# Two Helices Against an Integrase Catalytic Domain: A Case Study in Interface Chemistry

The target is an integrase catalytic domain-containing protein from Moraxellaceae; the sequence shown may be one domain of it.

Target sequence: MSTEFALPLLLDIAELSRSSFYYHKAKLNAVDKYAELKQRICQIYDQHKGRYGYRRITLALKQQGLHHNHKLIARLMRGFGLISLIRRKKYNAYKGTSNKIVKNKLKRNFEAKRPNKRWLTDITEFKVADTKLYLSPILDCYNNEIVSYTLSRRPVFQLVKDMLDQAISHLPNSRKHKLMLHSDQGWHYQMSQFRSTLKANKIKQSMSRKGNCWDNALMESFFGTLKSETIYLEKPESIEVLEQQIHDYIHYYNHERIQIKLKGLSPVQFRTQSSVN

Starting binder, a 70-residue minibinder: SNDERFVEQLEEKVEFMIEEVSSIEQLEELKEEAEVIYELFEEEGNKKLAKKVKKLVKKLKKRIKKLKSQ

In silico complex, binder last:
Amino acid sequence: MSTEFALPLLLDIAELSRSSFYYHKAKLNAVDKYAELKQRICQIYDQHKGRYGYRRITLALKQQGLHHNHKLIARLMRGFGLISLIRRKKYNAYKGTSNKIVKNKLKRNFEAKRPNKRWLTDITEFKVADTKLYLSPILDCYNNEIVSYTLSRRPVFQLVKDMLDQAISHLPNSRKHKLMLHSDQGWHYQMSQFRSTLKANKIKQSMSRKGNCWDNALMESFFGTLKSETIYLEKPESIEVLEQQIHDYIHYYNHERIQIKLKGLSPVQFRTQSSVN
Amino acid sequence: SNDERFVEQLEEKVEFMIEEVSSIEQLEELKEEAEVIYELFEEEGNKKLAKKVKKLVKKLKKRIKKLKSQ
Repeated sequence: MSTEFALPLLLDIAELSRSSFYYHKAKLNAVDKYAELKQRICQIYDQHKGRYGYRRITLALKQQGLHHNHKLIARLMRGFGLISLIRRKKYNAYKGTSNKIVKNKLKRNFEAKRPNKRWLTDITEFKVADTKLYLSPILDCYNNEIVSYTLSRRPVFQLVKDMLDQAISHLPNSRKHKLMLHSDQGWHYQMSQFRSTLKANKIKQSMSRKGNCWDNALMESFFGTLKSETIYLEKPESIEVLEQQIHDYIHYYNHERIQIKLKGLSPVQFRTQSSVN
Repeated sequence: SNDERFVEQLEEKVEFMIEEVSSIEQLEELKEEAEVIYELFEEEGNKKLAKKVKKLVKKLKKRIKKLKSQ
């Protein structure tokens, strides 16, 4: 439209009021205002398979040098219908579940100011059809990193022994004498071979009191996050697929998944960035 | 509408998380997300959807309180 036409004539032809004309013009210009940001939000959302809500996307953008108000990010994500995914099929007979829910009112602070000072361990199970899979990880309380884990289709002692041996193989000698491993009173952790391995490496052993579920919030949060971001999103068709999902997820969790508590860093990023600074 | 569909998805997630999750940290994160969504609908004058989201925030607060008292 040429600027040679008088605005009153154009409004008469289009049967528009002056205020309606400027409202529509401003609305059209505003549509492109956030196009690039929206594209970046969608890219991060897809990169993380829909696991991120607006808080983690805001932090991820900040790590890319893009600083935006979290309310703006939330508004844009709502506009796209993007919410962090949790999908549950109501009639799904194939789900891995943790039957262990911490209901104990007793709480302990397992906060650690450096790596390899306090480790937690516990076992969770998954189900695929009639087959079970057991996961035994060690979680470092410093940064919530999974420092070692094993999978087994049977709940045998070797599950925890292999996990411990792997963790110790990467443990700096300077941290032996200054490390505590905490667990419940499960029979695995009471086996003489497990206890002697800890003693030989000068690792202190701590167990929850008998009959109490200790507040293991960090490990419970990890198990819950793992399940909600794997099997609840994408039901495994076989136990072999589930095993691969868990391997891939733990790598992602340690190296790529940012945590709000870690100031928008992944566990490994938090540990290695702190050692540089 | 897209906003109604978004609130339905949020409701499904809240109901799932309340039933299946015992992590206070995850529930607190979802509650904070829902609180911001409530504030956005309030600022936009969408009282119907703001009221729905406020109910979801209350459900999350109740569940978190129950877990803290256990």

Structures and outcomes alike are computed, not measured: each change in binding reflects how favorably a structure prediction model rated that variant's interface.

## The middle of helix 2

In trial 1, the V36W variant of the binder was predicted to engage the target far less strongly than the starting design did. Val36 sits midway along the binder's second helix, where it had packed against the target's Tyr54. The model could not settle on a placement for the variant, so the new contacts are unknown. Tryptophan is much larger than valine, and the space beside Tyr54 may not have admitted it. The starting design remained the running best.

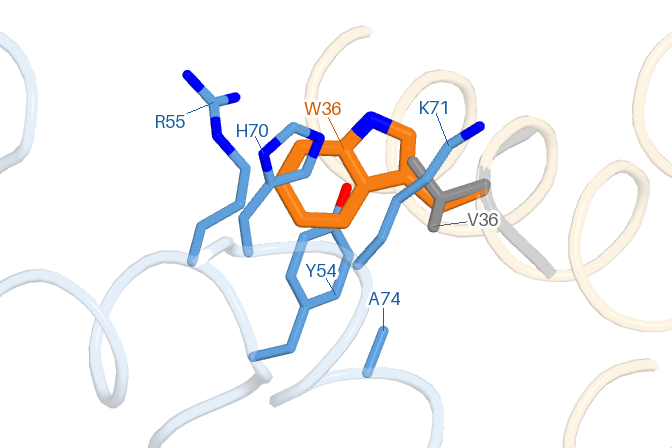
V36W, with the old side chain in gray, the new one in orange and target residues including Tyr54, Lys71 and Ala74 in blue, the variant laid onto the earlier design's pose. In every panel, a dashed line is a polar contact in that particular model; the text counts only contacts that most of the models share.

Trial 2 combined S22D, E33Y and V36T, a set that was likely, relative to the running best, strongly detrimental to binding the target. Ser22, in the loop between the helices, had only grazed the target's Ile101 and Glu220, while Glu33 and Val36 on helix 2 had both lain against Tyr54. No dependable arrangement was predicted afterward. Threonine is more polar than valine and may have suited Tyr54 less well, but the trial cannot separate the three mutations. None was kept.

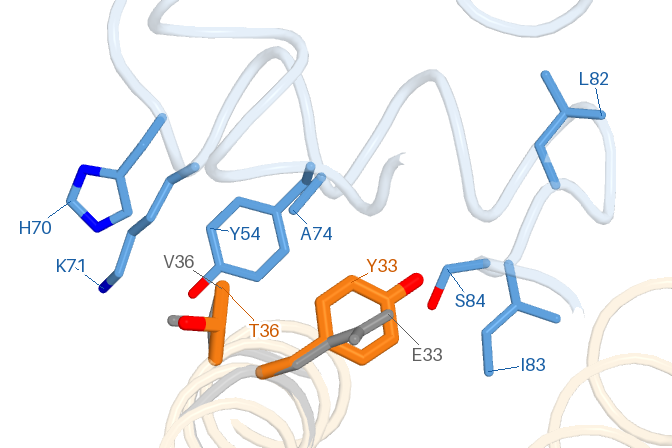
E33Y and V36T near target residues Tyr54, Ala74 and Leu82, the variant laid onto the earlier design's pose.

Trial 3 paired E32W with E33R, and the likely effect was that binding became much weaker. The binder's Glu32 had formed a salt bridge with the target's Arg55, next to Glu33 and its contact with Tyr54. The variant's position was too uncertain to read. Tryptophan carries no charge with which to pair with Arg55, and E33R added positive charge near an already basic surface; either could have contributed. The starting design still stood.

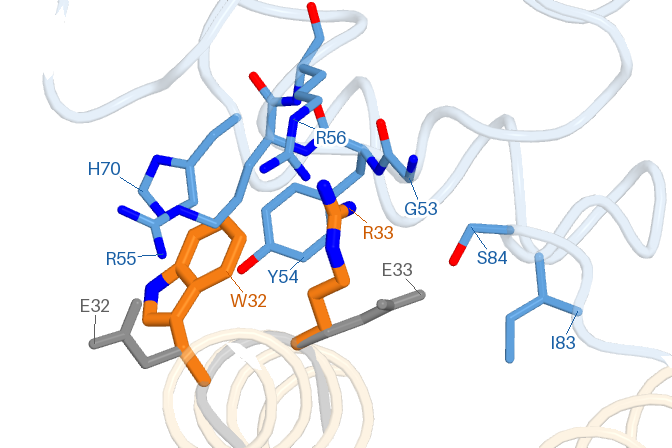
E32W and E33R near target residues Tyr54, Arg55 and Arg56, the variant laid onto the earlier design's pose.

Trial 4 joined E20Y, near the end of helix 1, to E33Y. Model output for the pair: improved binding to the target. Residue 20 made only slight contact before and after, first with the target's Tyr232 and then also with Ala93 and Lys95. At position 33, glutamate had rested on Tyr54 alone; tyrosine packed on Tyr54, Ala74 and Met77, and its side chain hydrogen-bonded to the backbone of Leu82. The aromatic ring plausibly suited this largely nonpolar pocket.

The whole pose also shifted. Ser23 gained a hydrogen bond to Thr225, Glu25 exchanged its hydrogen bond to Ser221 for a salt bridge with Arg257, and Gln26 bonded to Glu229, while Asp3 lost its salt bridge with Arg78 and Gln70 its backbone bond to Lys105. The gain therefore belongs to the pair, not to either mutation alone. This double mutant became the running best.

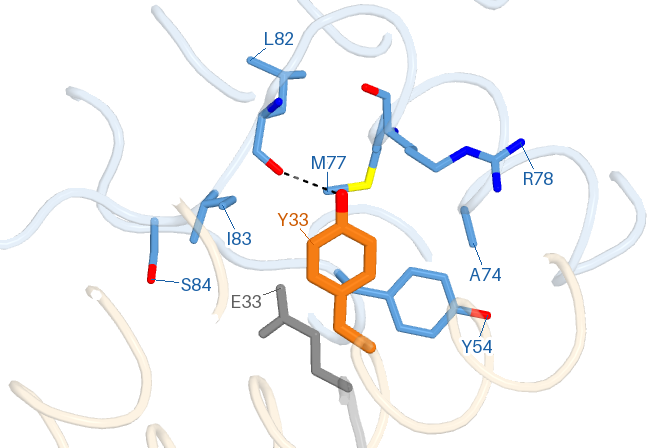
E33Y near target residues Tyr54, Ala74, Met77 and Leu82.

## Helix 1 and the ends of the binder

Trial 5 tested the mutant Y20W, E43D; the target binding was preserved, according to the prediction. Tryptophan at position 20 packed on the target's Lys95, which tyrosine had only brushed. On helix 2, Asp43 kept the salt bridge that Glu43 had made with Lys71. Aspartate is shorter but carries the same charge, which may be why that link survived. With no clear advantage, the pair was not carried forward.

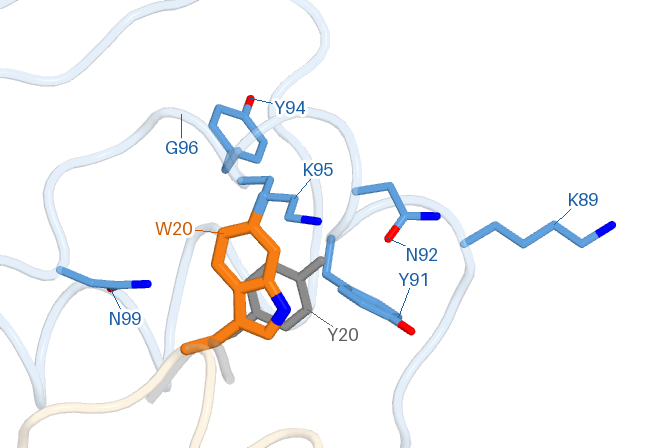
Y20W near target residues Tyr94, Lys95 and Asn99.

In trial 6, the F6M variant of the binder was predicted to engage the target far less strongly than the running best did. Phe6, near the start of helix 1, had packed on the target's Arg78, Gly81 and Ile83. The model offered no reliable position for the variant. Methionine is also nonpolar, so greasiness alone was apparently not enough; the aromatic ring itself may matter here. Phe6 was retained.

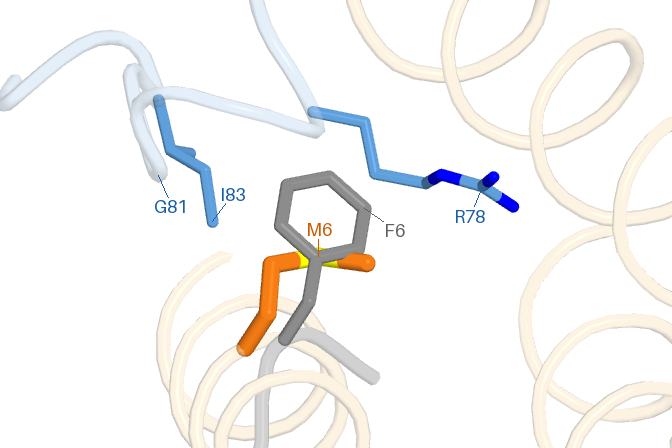
F6M near target residues Arg78, Gly81 and Ile83.

Q70Y, the mutation of trial 7, was likely, relative to the running best, neutral for binding the target. Gln70 is the binder's last residue, in a loop, and had only skimmed Ser98 and Ile101. Tyrosine packed on Ile101 and Lys103, and Lys13 picked up a contact with Ser84. More contact at this end brought no predicted benefit, perhaps because it lies at the margin of the interface. The running best was unchanged.

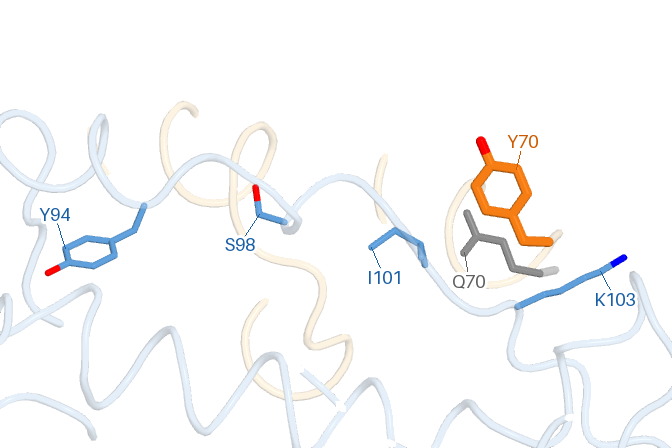
Q70Y near target residues Ser98, Ile101 and Lys103.

Trial 8 brought together D3Q and E44Y, and the likely effect was that binding became much weaker. Both binder residues lay near the target's Arg78: Glu44 on helix 2 held it in a salt bridge, and Asp3 on helix 1 touched it lightly. No trustworthy pose emerged. Both mutations removed a negative charge from beside an arginine, a plausible cause, though their separate shares are unknown. Neither was adopted.

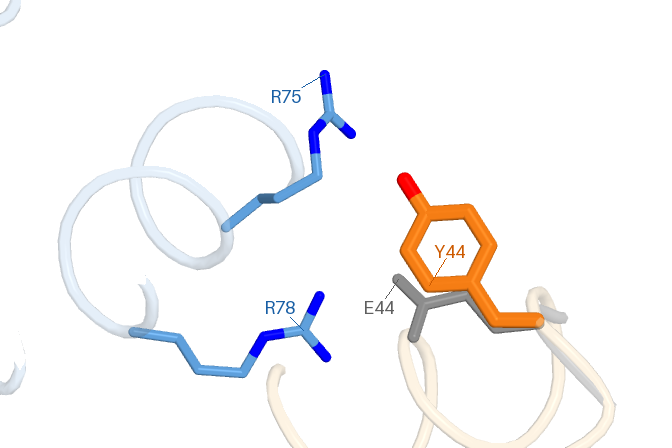
E44Y near target residues Arg75 and Arg78, the variant laid onto the earlier design's pose.

## Charged and nonpolar contacts along helix 2

Trial 9 carried E25T, Y33M and L40E, all on helix 2. Model output for the triple mutant: severely impaired binding to the target. Glu25 had paired with Arg257, Tyr33 had filled its pocket and bonded to the backbone of Leu82, and Leu40 had packed on Ala74 and Arg75. The variant's placement could not be trusted. Methionine lacks the hydroxyl group of tyrosine, threonine lacks the charge of glutamate, and glutamate is far more polar than leucine, so any of the three might have done harm. All were dropped.

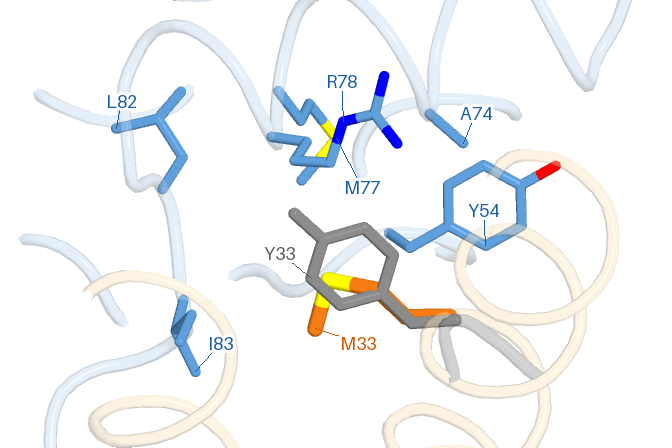
Y33M near target residues Tyr54, Ala74, Met77 and Leu82, the variant laid onto the earlier design's pose.

Trial 10 tested the mutant M17V, E29Q; the target binding was greatly diminished, again as a prediction. Met17 on helix 1 had packed on Ile86. Glu29 on helix 2 had made a salt bridge with Arg56, packed on Gly53, Arg55 and Arg56, and hydrogen-bonded to the backbone of Gly53 and Arg56. The model lost its certainty about where the binder sat. Glutamine is similar in size to glutamate but uncharged, so it could not have kept the salt bridge. M17V may also have contributed, and the running best held.

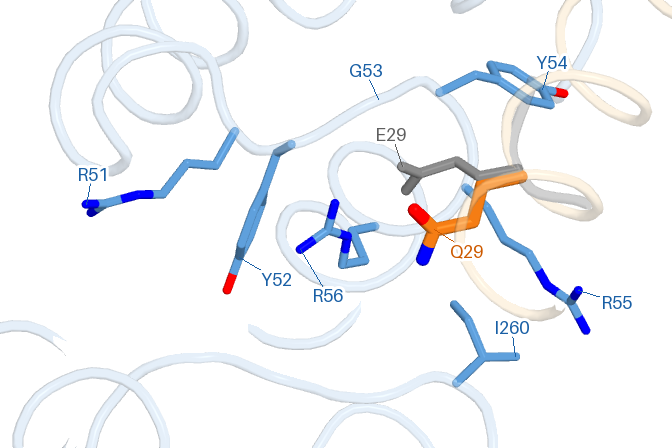
E29Q near target residues Gly53, Arg55 and Arg56, the variant laid onto the earlier design's pose.

In trial 11, the variant with K13R, E29Q and I37E was predicted to engage the target far less strongly than the running best did. Lys13 on helix 1 had packed on Ile83 and Ile86 and bonded to the backbone of Ser84; Ile37 on helix 2 had rested on Arg78. Again no firm pose was available. The loss of charge at position 29 is a candidate cause, as in trial 10, but I37E and K13R cannot be excluded. The design carried forward stayed the same.

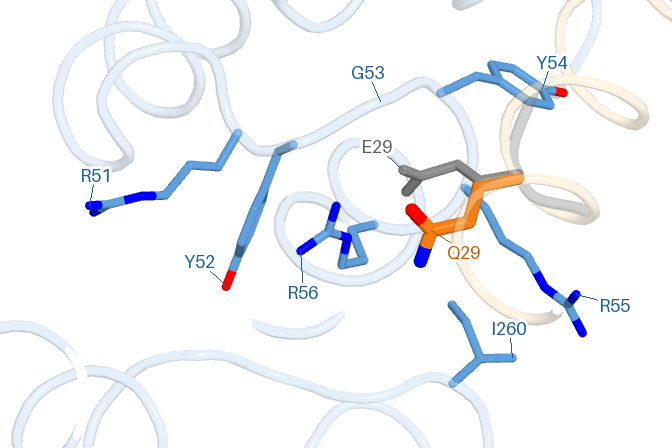
E29Q near target residues Gly53, Arg55 and Arg56, the variant laid onto the earlier design's pose.

## The turn and the flanking helix positions

Trial 12 tested S22I alone, a mutation that was likely, relative to the running best, neutral for binding the target. In the loop between helices, Ser22 had lightly met Glu220 and Gly224; isoleucine made similarly slight contact with Thr97, Lys100, Val102 and Glu220. With so little contact in either case, a small effect is unsurprising. Serine stayed.

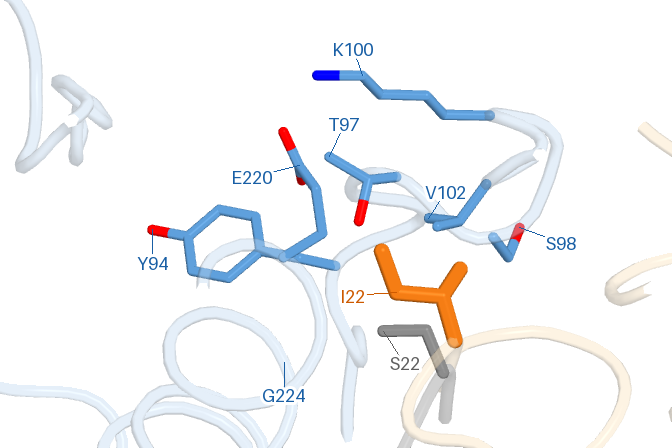
S22I near target residues Thr97, Lys100, Val102 and Glu220.

Trial 13 put F6L, Y20K and E29K together, and the likely effect was that binding became much weaker. Phe6 had packed on Arg78, Gly81 and Ile83, Tyr20 had made only light contact, and Glu29 had paired with Arg56. The result gave no interpretable interface. E29K placed a positive charge where a negative one had met arginine, so repulsion is a reasonable suspicion; F6L also removed a ring. The blame cannot be divided, and the running best remained.

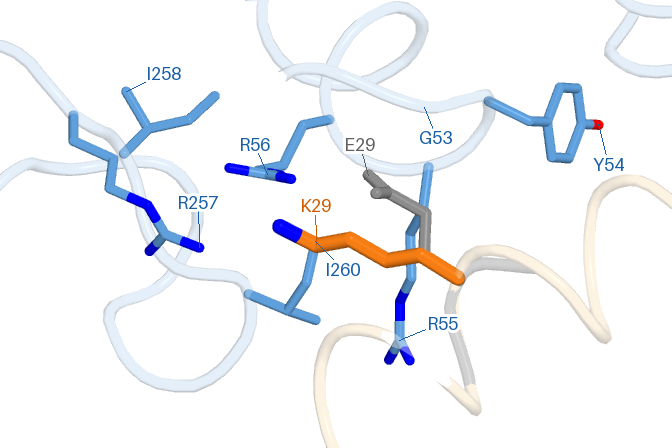
E29K near target residues Gly53, Arg55 and Arg56, the variant laid onto the earlier design's pose.

Trial 14 isolated L40T. Model output for this mutation: impaired binding to the target, though the variant was still placed on it. Leu40 had packed on Ala74 and Arg75; threonine kept Arg75, lost Ala74 and hydrogen-bonded to Arg78. Elsewhere, salt bridges appeared between Asp3 and Arg78 and between Glu43 and Arg75, and Ile37 packed on Ala74. These polar gains evidently did not compensate, perhaps because threonine offers less nonpolar surface. Leucine was kept.

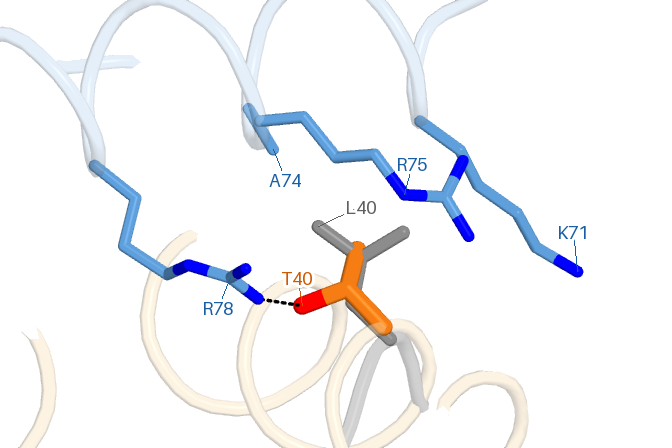
L40T near target residues Ala74, Arg75 and Arg78.

Trial 15 tested the mutant Q26L; the target binding was enhanced, according to the prediction. Gln26, near the start of helix 2, had hydrogen-bonded to Ser228 and Glu229. Leucine gave up both bonds and packed on Ile86, a nonpolar match that may explain the gain. Asp3 also regained its salt bridge with Arg78, Tyr20 formed a backbone hydrogen bond to Tyr232, and Ser23 packed on Gly224. Q26L joined the running best.

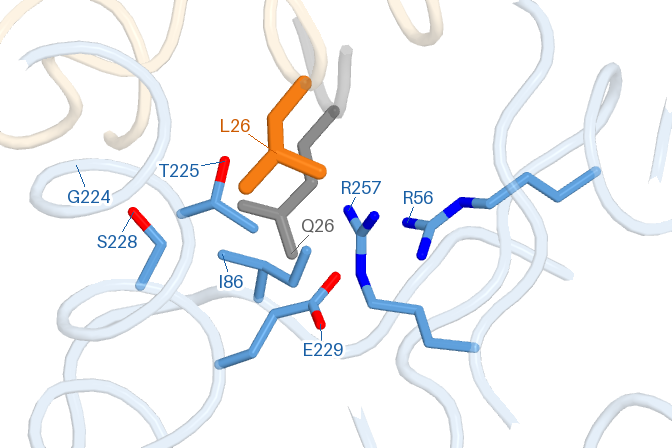
Q26L near target residues Ile86, Ser228 and Glu229.

In trial 16, the variant with K13R, M17Q and S22D was predicted to engage the target more strongly than the running best did. Lys13 had packed on Ile83, Ser84 and Ile86 and bonded to the backbone of Ser84 and Ile86; arginine packed on Ile83 and Leu85 instead. Residue 17 had no steady contact before or after, and residue 22 touched the target only lightly in both designs. Leu26 gained Leu85 and Tyr33 gained Ile83, while Asp3 lost its salt bridge and Tyr20 its backbone bond. These mixed changes do not clearly explain the improvement, which belongs to the three mutations jointly. All three were carried forward.

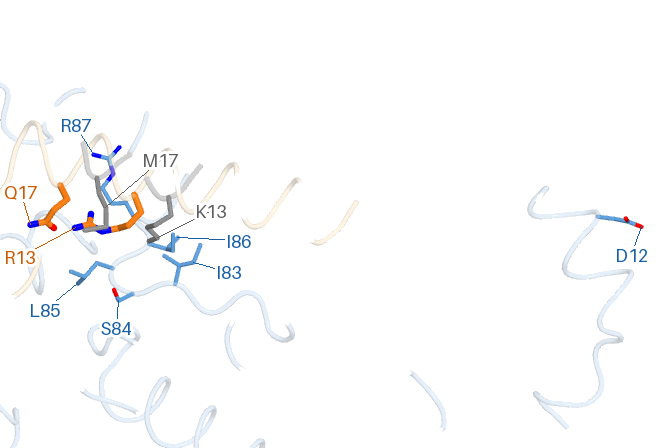
K13R and M17Q near target residues Ile83, Leu85 and Ile86.

## The assembled interface

The design from trial 16 was the overall best, predicted to bind far better than the starting design. It differs by K13R, M17Q, E20Y, S22D, Q26L and E33Y.

Final binder: SNDERFVEQLEERVEFQIEYVDSIELLEELKEYAEVIYELFEEEGNKKLAKKVKKLVKKLKKRIKKLKSQ

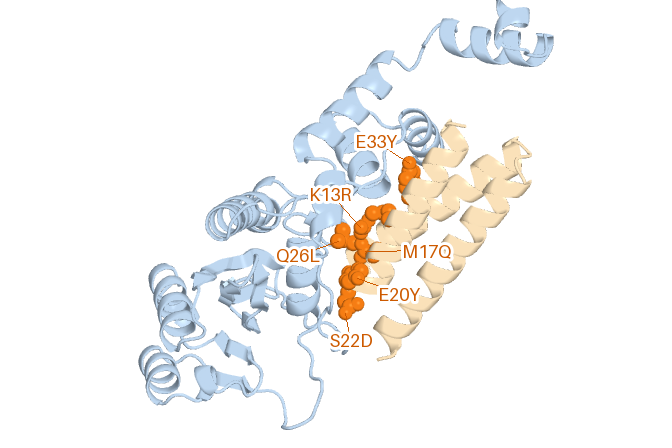
The whole final complex, with the target in pale blue, the binder in pale orange and the side chains that differ from the start as orange spheres.

## What this target wants from a binder

The predictions favor a binder whose two helices combine nonpolar contacts with well-placed negative charge. On helix 1, position 6 calls for phenylalanine: methionine alone was heavily penalized, and leucine failed within a group. On helix 2, leucine is favored at position 40 and, facing Ile86 and Leu85, at position 26. Position 36 favors valine over tryptophan; threonine there was tested only in a losing combination. Tyrosine at position 33 makes rich contacts in the best design, although it arrived with E20Y and also appeared in the failed trial 2.

The target's basic residues favor acidic partners: Glu29 for Arg56, Glu32 for Arg55, Glu44 for Arg78, Glu25 for Arg257, and Glu39 and Glu43 for Lys71. Every trial that replaced Glu29 fared far worse, but always with other mutations present, so its importance is suggested, not isolated. Aspartate appeared tolerable at position 43.

Positions 20, 22 and 70 seem more permissive, though Y20K was tried only in a failed group. K13R appeared in both a losing and a winning set, so its value depends on context or on its companions. The predictions advise against oversized side chains beside Tyr54, against giving up negative charge opposite arginine, and against trading nonpolar packing for polar contacts at position 40.